# Reshaping a nanobody against a DNA-binding protein

The starting design is a 120-residue nanobody, a single antibody domain with three binding loops, CDR1 to CDR3. Its target is a DNA-binding protein, and the modelling finds no reliable way to seat one on the other. All structures and effects on binding here are computed, not measured, and may be mistaken.

Target sequence: MKQRKIPLRKSVVSGEMKPKKEMVRITRSKEGEVSIDPTGKMPGRGAYVSLEPEEVQQAWDKKILDRVLETTLTDEFYQELLDYVTHQKARKELFGK

Starting nanobody: QVQLVESGGGLVQAGGSLRLSCAASGFTFSKSDMGWYRQAPGKQRELVAAISFTGKTDYADFVEGRFTISRGNAKNTVYLQMNSLSVEDTAVYYCATYTYNPKYPGRWYWGQGTQVTVSS

Modelled complex:
């Protein structure tokens, strides 16, 4: 059996290990700015969540990213993250990306 | 609630054309990617065409340039123009989308389908 080894990351919401390509990183810069990090290469403190809208909703309800990134995330940011993840999930299924 | 309603199917002779429509409601259509799928008797359902909310399209290889997906955001409708039909295109055609908001669980939503039958 020859299965390619794929980089894994742990979701800060579910604790599950998943392929990095099925996740999205949220990054807090040293200046304190929080952003969605599509490449996973932005400098700063990062946290991964799955490309699952329900997981992002749980993070929003319980302010999980606020705790992990040690800062306050706005409702507007959580809404942006939810929209991003929902779009990425649909895009992956329809376009294979 | 999310609703997708396909129409425009029917019986057509080989070489003919049909235009399918899918009327959508209950979600933000202009921000949603849409797909057309088909399922023939005894076969697995397969993607036919997809269109992004920005208008980017993609097609299954078997389409071979014969079908065109398009969207009318003002009418919340996605279309599939099918030309040069053959018997192998006989199937039930479904439109589908994935969407989420706090009031509805994130999942794929499907219409009831419209039958396309191509006779030789």
């Amino acid at each position: 059996m020859k299965q390619r080894k794929i980089p894994l990351r742990k979701s800060v919401v579910s604790g599950e290990m998943k392929p990095k390509k099925e996740m999205v990183r949220i990054t807090r810069s040293k200046e304190g700015e929080v952003s969605i990090d599509p490449t996973g290469k932005m400098p700063g403190r990062g946290a991964y969540v799955s490309l699952e809208p329900e997981e992002v909703q749980q993070a929003w309800d319980k302010k999980i990213l606020d705790r992990v990134l040690e800062t306050t995330l706005t409702d507007e940011f959580y809404q942006e993250l939810l929209d991003y993840v929902t779009h990425q999930k649909a895009r992956k299924e329809l376009f294979g990306k | 609630q999310v609703q997708l309603v396909e129409s425009g199917g029917g019986l057509v002779q080989a070489g003919g054309s049909l235009r399918l429509s899918c009327a959508a409601s209950g979600f933000t259509f202009s921000k949603s990617d849409m797909g057309w799928y088909r399922q023939a008797p005894g076969k697995q359902r397969e993607l036919v065409a997809a269109i992004s909310f920005t208008g980017k399209t993609d097609y299954a290889d078997f389409v071979e340039g014969r079908f065109t997906i398009s969207r009318g955001n003002a009418k919340n409708t996605v279309y599939l123009q099918m030309n040069s039909l053959s018997v192998e295109d006989t199937a039930v055609y479904y439109c589908a989308t994935y969407t989420y908001n706090p009031k509805y669980p994130g999942r794929w939503y499907w219409g009831q389908g419209t039958q396309v039958t191509v006779s030789s």

Residues are numbered sequentially along each chain, not by an antibody scheme. Each step alters the template, meaning the best design so far.

## Step 1: Y100→R and R107→E

With Y100→R and R107→E in CDR3, predicted affinity falls. One change replaces an aromatic ring with a positive charge, and the other turns a positive charge negative. Neither design has a dependable pose, so contacts cannot tell us which matters.

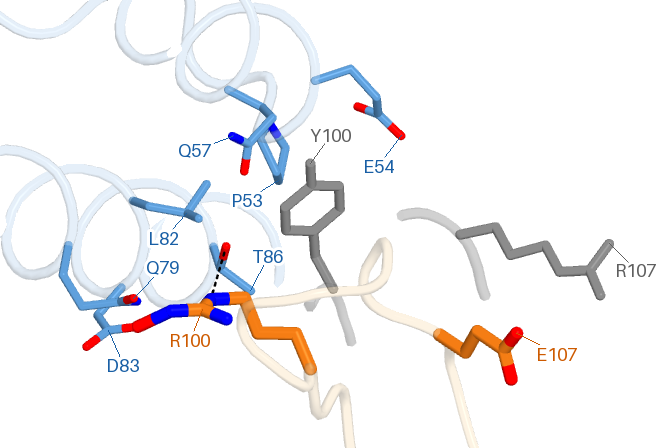
Y100→R and R107→E, with old side chains in gray, new ones in orange, and target residues, including E54, L82 and D83, in blue. Dashes in these pictures mark polar contacts in a single prediction; the text counts only contacts that most of the models share.

## Step 2: I51→T

The CDR2 change I51→T scores below the template. Threonine is smaller and more polar than isoleucine, but with no settled interface to inspect, the cause stays open.

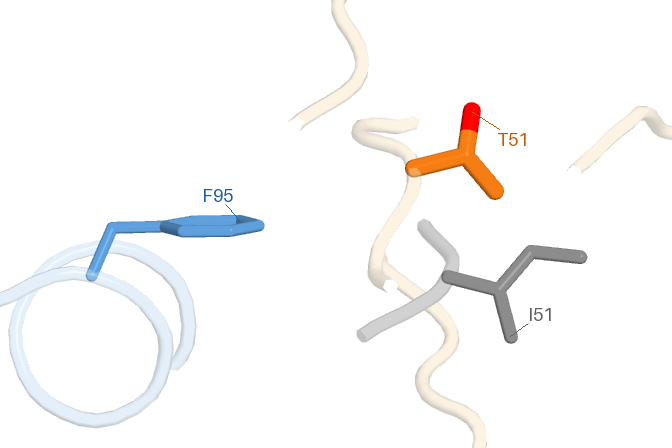
I51→T, shown with target residue F95.

## Step 3: Y100→V

Y100→V is expected to reduce affinity. Valine keeps some hydrophobic character in CDR3 while giving up tyrosine's reach and hydroxyl group. The nanobody's placement remains uncertain.

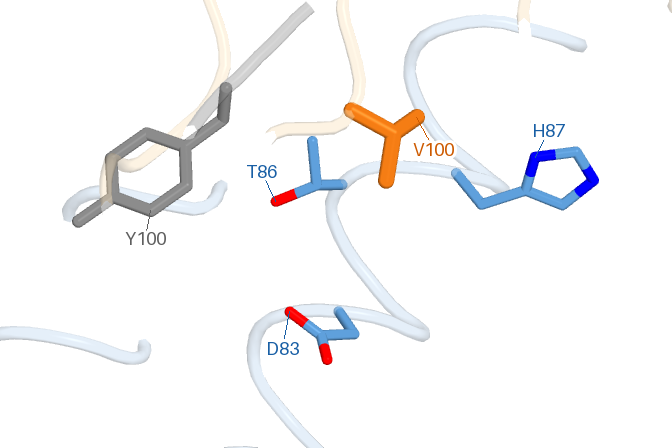
Y100→V with target D83, T86 and H87, the old binder overlaid on the new pose.

## Step 4: D33→P

For D33→P in CDR1, the predicted effect is negative. Proline removes a charge and restricts the backbone, though there are no trustworthy contacts to link either to the result.

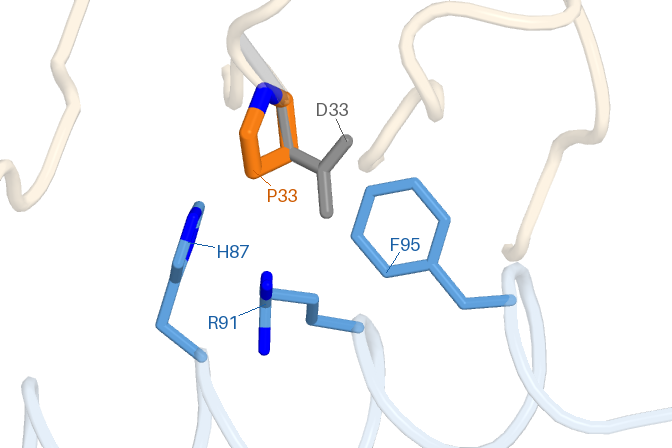
D33→P with target H87, R91 and F95, the old binder overlaid on the new pose.

## Step 5: D33→I, A50→I and Y98→V

Changing all three loops through D33→I, A50→I and Y98→V lowers predicted affinity. These branched hydrophobic side chains bring no defined pose, and the starting design remains the template.

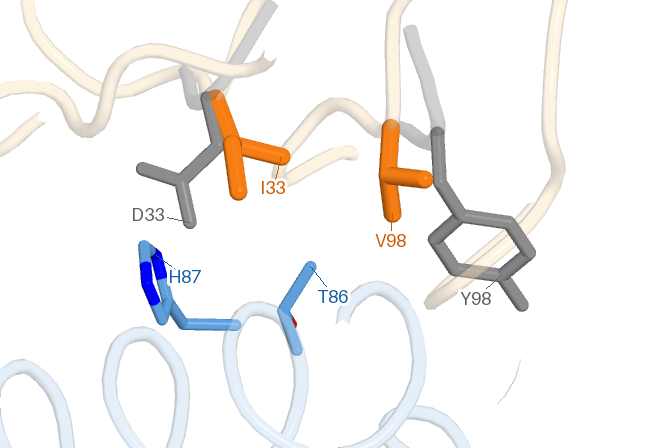
D33→I and Y98→V with target T86 and H87, the old binder overlaid on the new pose.

## Step 6: K56→E

K56→E reverses a charge in CDR2, and predicted affinity rises. A credible pose now appears, with the nanobody against the target's C-terminal helix. Binder E56 itself only grazes target F95, which hardly explains the gain. One possibility is that a negative charge suits a region carrying the target's R91 and K97 better than a positive one does. E56 joins the template.

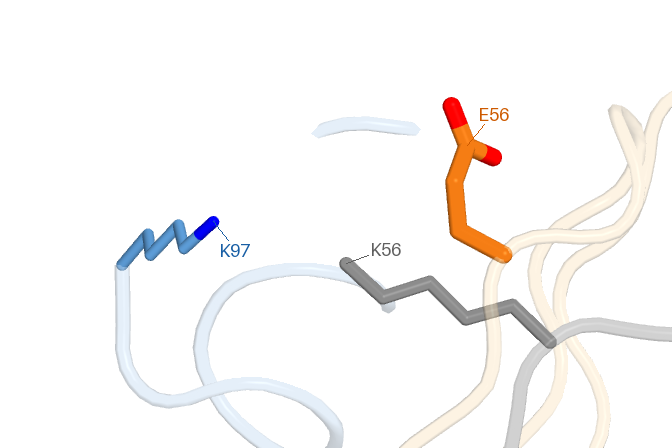
K56→E, shown with target residue K97.

## Step 7: F53→Y and Y100→A

Together, F53→Y in CDR2 and Y100→A in CDR3 score far below the template. Beforehand, binder F53 rests on target H87, while binder Y100 lies against target P53, E54, Q57, L82 and T86 and hydrogen-bonds to Q57. Afterwards, the pose is no longer reliable. Cutting that well-connected tyrosine down to a methyl group is the likelier cause, although the two changes are not separated.

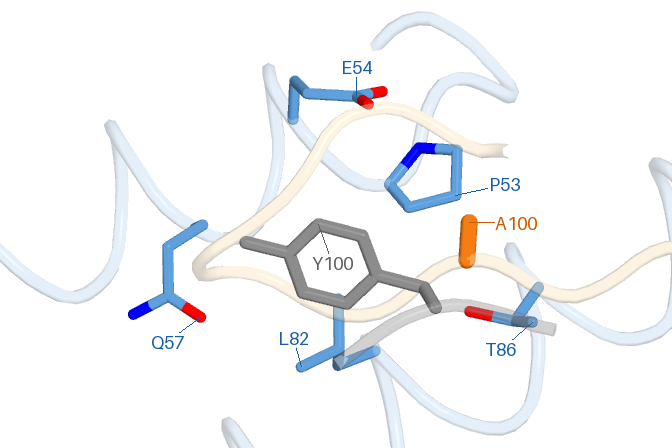
Y100→A with target P53, E54, Q57, L82 and T86, the variant overlaid on the earlier pose.

## Step 8: F53→D

F53→D leaves predicted affinity about where it was. The ring's packing against target H87 gives way to a hydrogen bond with the same histidine, plausibly an even trade. The template keeps F53.

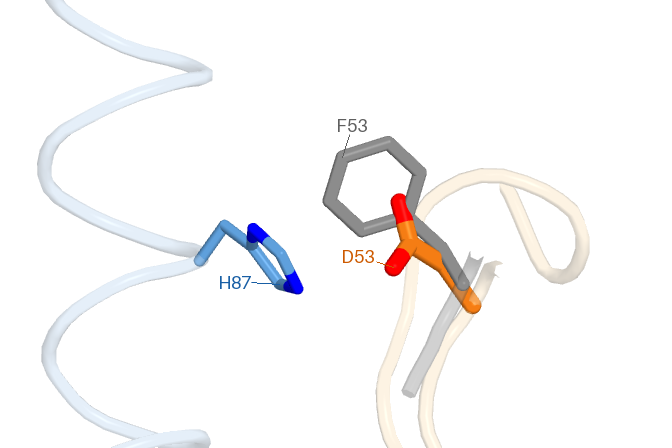
F53→D, shown with target residue H87.

## Step 9: F53→S and K103→G

The pair F53→S and K103→G is expected to reduce affinity sharply. In the template, F53 touches target H87 and K103 has no lasting partner on the target; the variant cannot be placed with confidence. Glycine may make CDR3 too flexible, or serine may offer the histidine too little, but the contacts do not settle it.

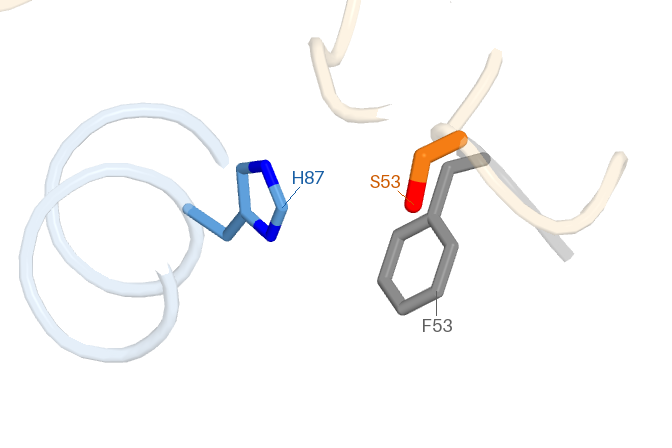
F53→S, shown with target residue H87.

## Step 10: D33→Y and D58→N

D33→Y in CDR1 and D58→N in CDR2 are together expected to enhance affinity. Where binder D33 offered a hydrogen bond to target H87, Y33 spreads across H87, A90, R91, L94 and F95 and hydrogen-bonds to R91. These target residues line one face of the helix, whose largely nonpolar surface should suit a broad ring.

Binder N58 retains the contact with target F95 and adds a hydrogen bond to the backbone of L94. Nearby, the binder's K31 backbone bonds to target H87, and binder E56 settles against F95. Both changes enter the template and share the credit.

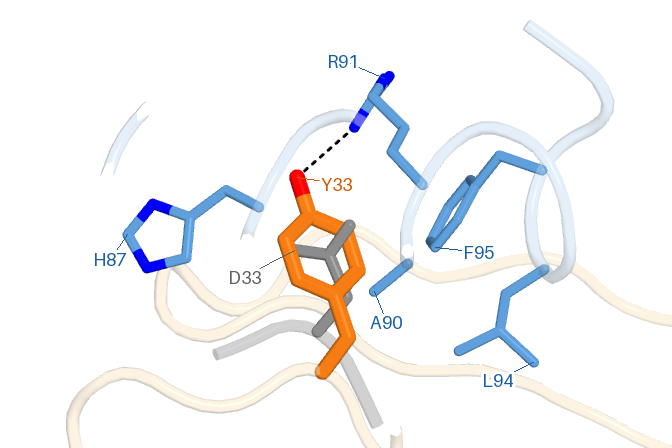
D33→Y, shown with target H87, A90, R91, L94 and F95.

## Step 11: Y98→R

Predicted affinity falls steeply with Y98→R in CDR3. The tyrosine lies against target T86, K89 and A90. Arginine keeps the latter two contacts and forms a salt bridge with target E93, but also brings its positive charge close to that of K89.

Elsewhere, binder F53 loses target H87 and binder Y100 loses target P53 and E54, while the binder's P105 and W108 gain contacts. Repulsion and disturbed packing seem to outweigh the new salt bridge, so Y98 stays.

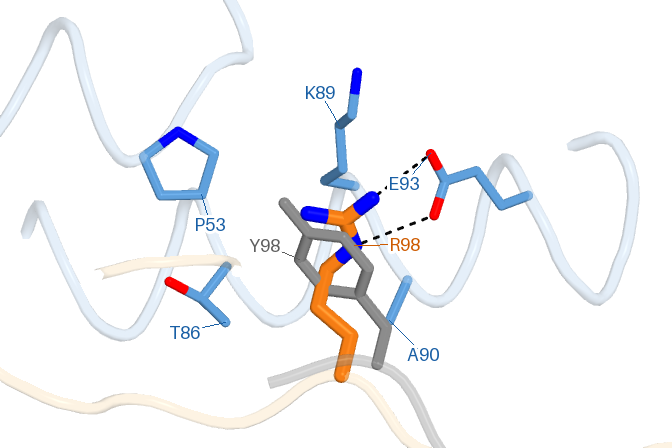
Y98→R, shown with target residues including T86, K89, A90 and E93.

## Step 12: F53→D and R107→E

Combining F53→D with R107→E scores about level with the template. Binder D53 both touches and hydrogen-bonds to target H87, while position 107 has no steady contact with either charge. The binder loses backbone hydrogen bonds from K31 and G106, plus the contact of its L47 with target L94. Gains and losses may cancel, and neither change is kept.

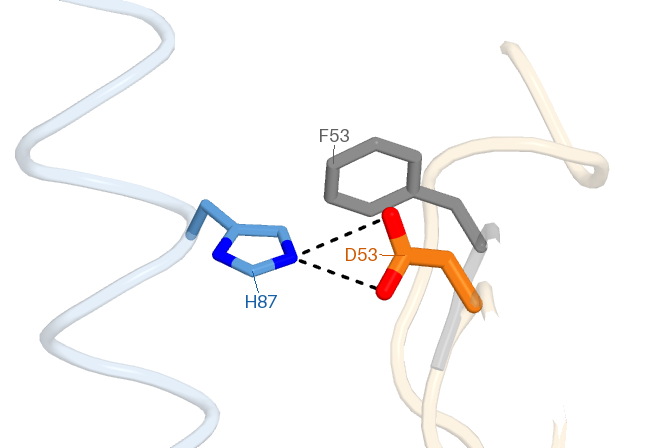
F53→D beside target residue H87.

## Step 13: G35→I, T57→S and Y98→Q

The predicted effect of G35→I, T57→S and Y98→Q is strongly negative. In the template, G35 in CDR1 and T57 in CDR2 only brush target L94 and F95, respectively, whereas Y98 sits against target T86, K89 and A90. The variant has no dependable pose. Losing the ring would fit step 11, but isoleucine could also crowd the space around the former glycine.

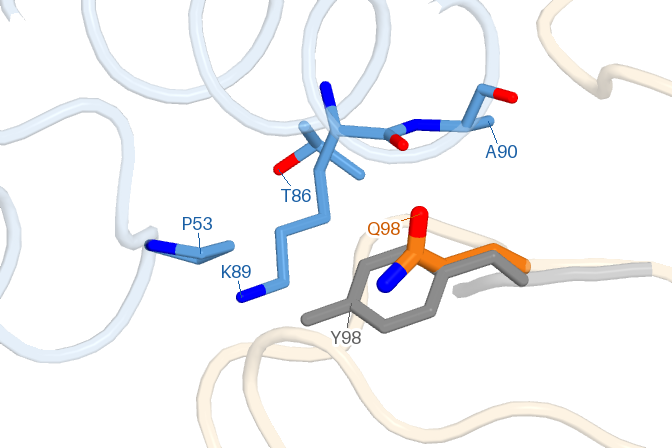
Y98→Q with target P53, T86, K89 and A90, the variant overlaid on the earlier pose.

## Step 14: F53→Q

With F53→Q, predicted affinity is essentially unchanged. Glutamine makes only glancing contact with target H87, so the phenylalanine's packing there appears to contribute little. The template stays as it is.

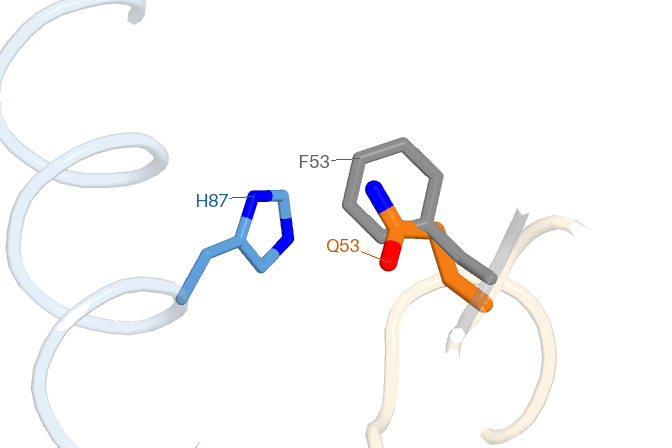
F53→Q, shown with target residue H87.

## Step 15: E56→Q

E56→Q scores below the template. Binder E56 by now forms a salt bridge with target R91 and leans on F95, whereas Q56 meets target H87 in a different pose. Glutamine is nearly the same size as glutamate but neutral, which suggests, along with step 6, that the negative charge is what counts. E56 is retained.

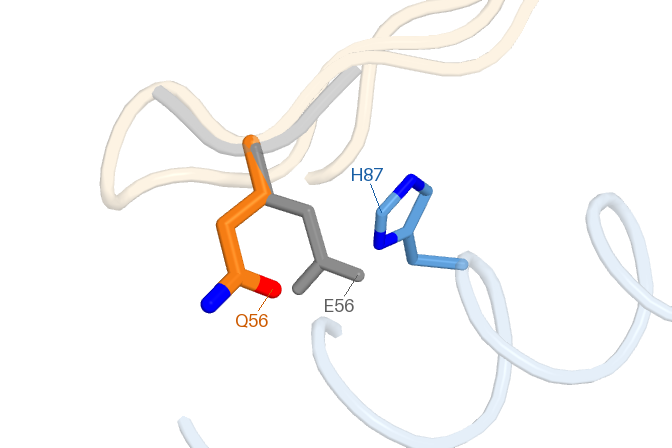
E56→Q with target H87, the old binder overlaid on the new pose.

## Step 16: F53→D, Y100→R and Y104→H

When F53→D, Y100→R and Y104→H arrive together, predicted affinity rises substantially. Binder Y100 was lying against target P53, E54, Q57 and L82. R100 keeps L82 and forms a salt bridge with target D83, a natural pairing for a long side chain with a charged tip. Binder P105 takes over the patch of target P53, E54 and Q57.

Binder D53 touches and hydrogen-bonds to target H87, while H104, like the tyrosine before it, has no persistent contact. The binder gives up backbone hydrogen bonds from K31 and G106, and its W108 leaves target A90.

Since F53→D was neutral earlier, R100 is the leading explanation, though this step does not isolate it. The same arginine was part of a losing pair in step 1, so its value probably depends on the surrounding design. All three changes are carried forward.

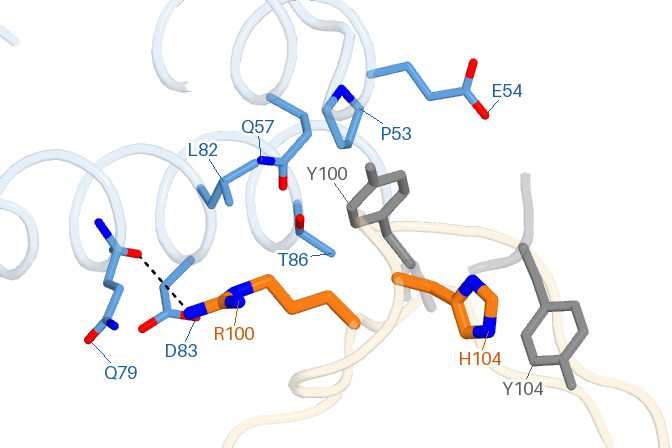
Y100→R and Y104→H, shown with target residues including P53, E54, Q57, L82 and D83.

## Step 17: Y33→D, N58→D and R100→Y

Restoring three starting residues with Y33→D, N58→D and R100→Y is expected to reduce affinity greatly. Binder D33 hydrogen-bonds to target H87, pairs with R91 and touches F95, but no longer covers A90 and L94. Binder D58 loses the bond to the target's L94 backbone, and Y100 cannot form the salt bridge with target D83. Even a new salt bridge from binder D53 to target R91 apparently fails to compensate.

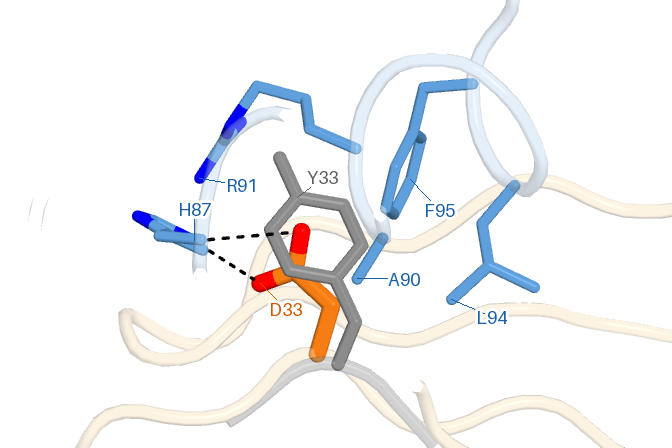
Y33→D, shown with target H87, A90, R91, L94 and F95.

## Step 18: R100→F

On its own, R100→F scores far below the template. Phenylalanine still lies against target L82, but the salt bridge with D83 is gone. This points to the charge pair as a major part of what arginine contributes, and R100 stays.

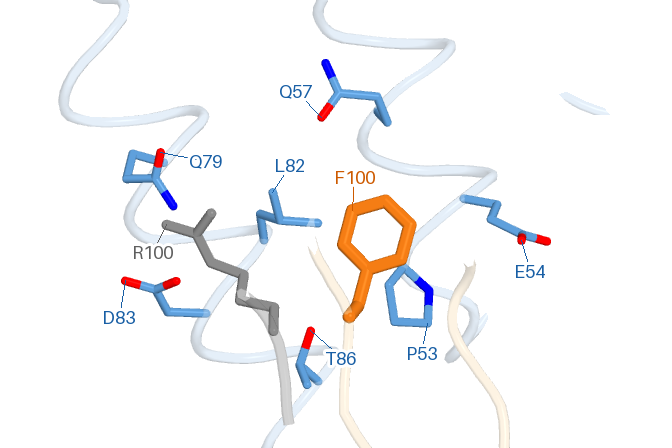
R100→F, shown with target residues including L82, D83 and T86.

## Step 19: Y33→D

Y33→D alone has a large negative predicted effect. Broad coverage of the target helix shrinks to a hydrogen bond with H87 and a contact with F95, and binder D53 loses its hold on H87 too. The tyrosine seems both to supply packing and to help position the neighbouring loop, and it remains in the template.

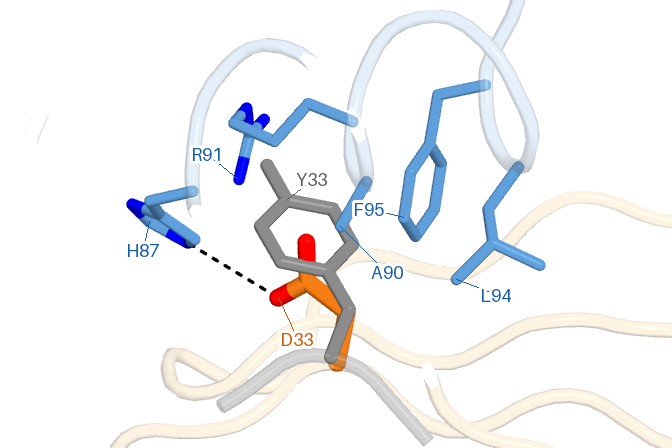
Y33→D beside target H87, A90, R91, L94 and F95.

## The resulting design

The best design is the one from step 16, with predicted affinity far above the start and a confidently modelled interface. It carries D33→Y, F53→D, K56→E, D58→N, Y100→R and Y104→H.

Final nanobody: QVQLVESGGGLVQAGGSLRLSCAASGFTFSKSYMGWYRQAPGKQRELVAAISDTGETNYADFVEGRFTISRGNAKNTVYLQMNSLSVEDTAVYYCATYTRNPKHPGRWYWGQGTQVTVSS

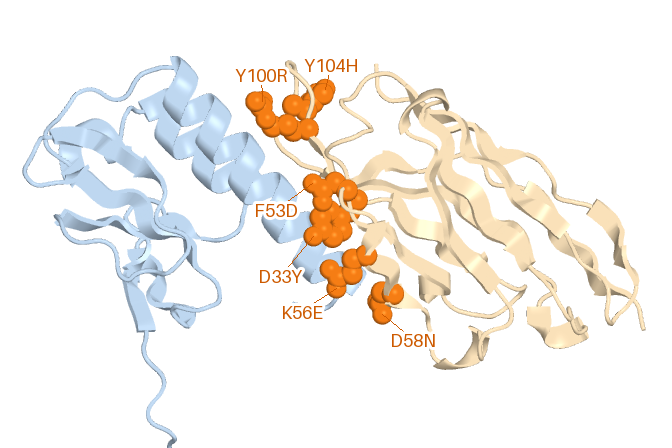
The whole final complex, with the target in pale blue, the binder in pale orange and side chains that differ from the start as orange spheres.

## What this target wants from a binder

The predictions favor a binder that covers the target's C-terminal helix from L82 to F95, with aromatic side chains along it and complementary charges at either end. Binder Y33 spans target H87, A90, R91, L94 and F95, while binder Y98 covers target P53, T86, K89 and A90. The binder's Y37, A50, S52 and W108 gather around the hydrophobic target pair L94 and F95, and its N58 adds a bond to the target backbone, although that change is never tested alone.

At one end, the favored residue is arginine at binder position 100, touching target L82 and pairing with D83, with binder P105 covering the adjacent patch. At the other, it is glutamate at position 56, which pairs with target K97 in the final model. Binder position 53 is more forgiving, as phenylalanine, aspartate and glutamine score similarly beside target H87.

The predictions disfavor aspartate in place of the ring at binder position 33, a neutral amide or positive charge at 56, and a purely hydrophobic replacement at 100. They also argue against arginine at 98, where a salt bridge to target E93 comes with a like charge next to K89.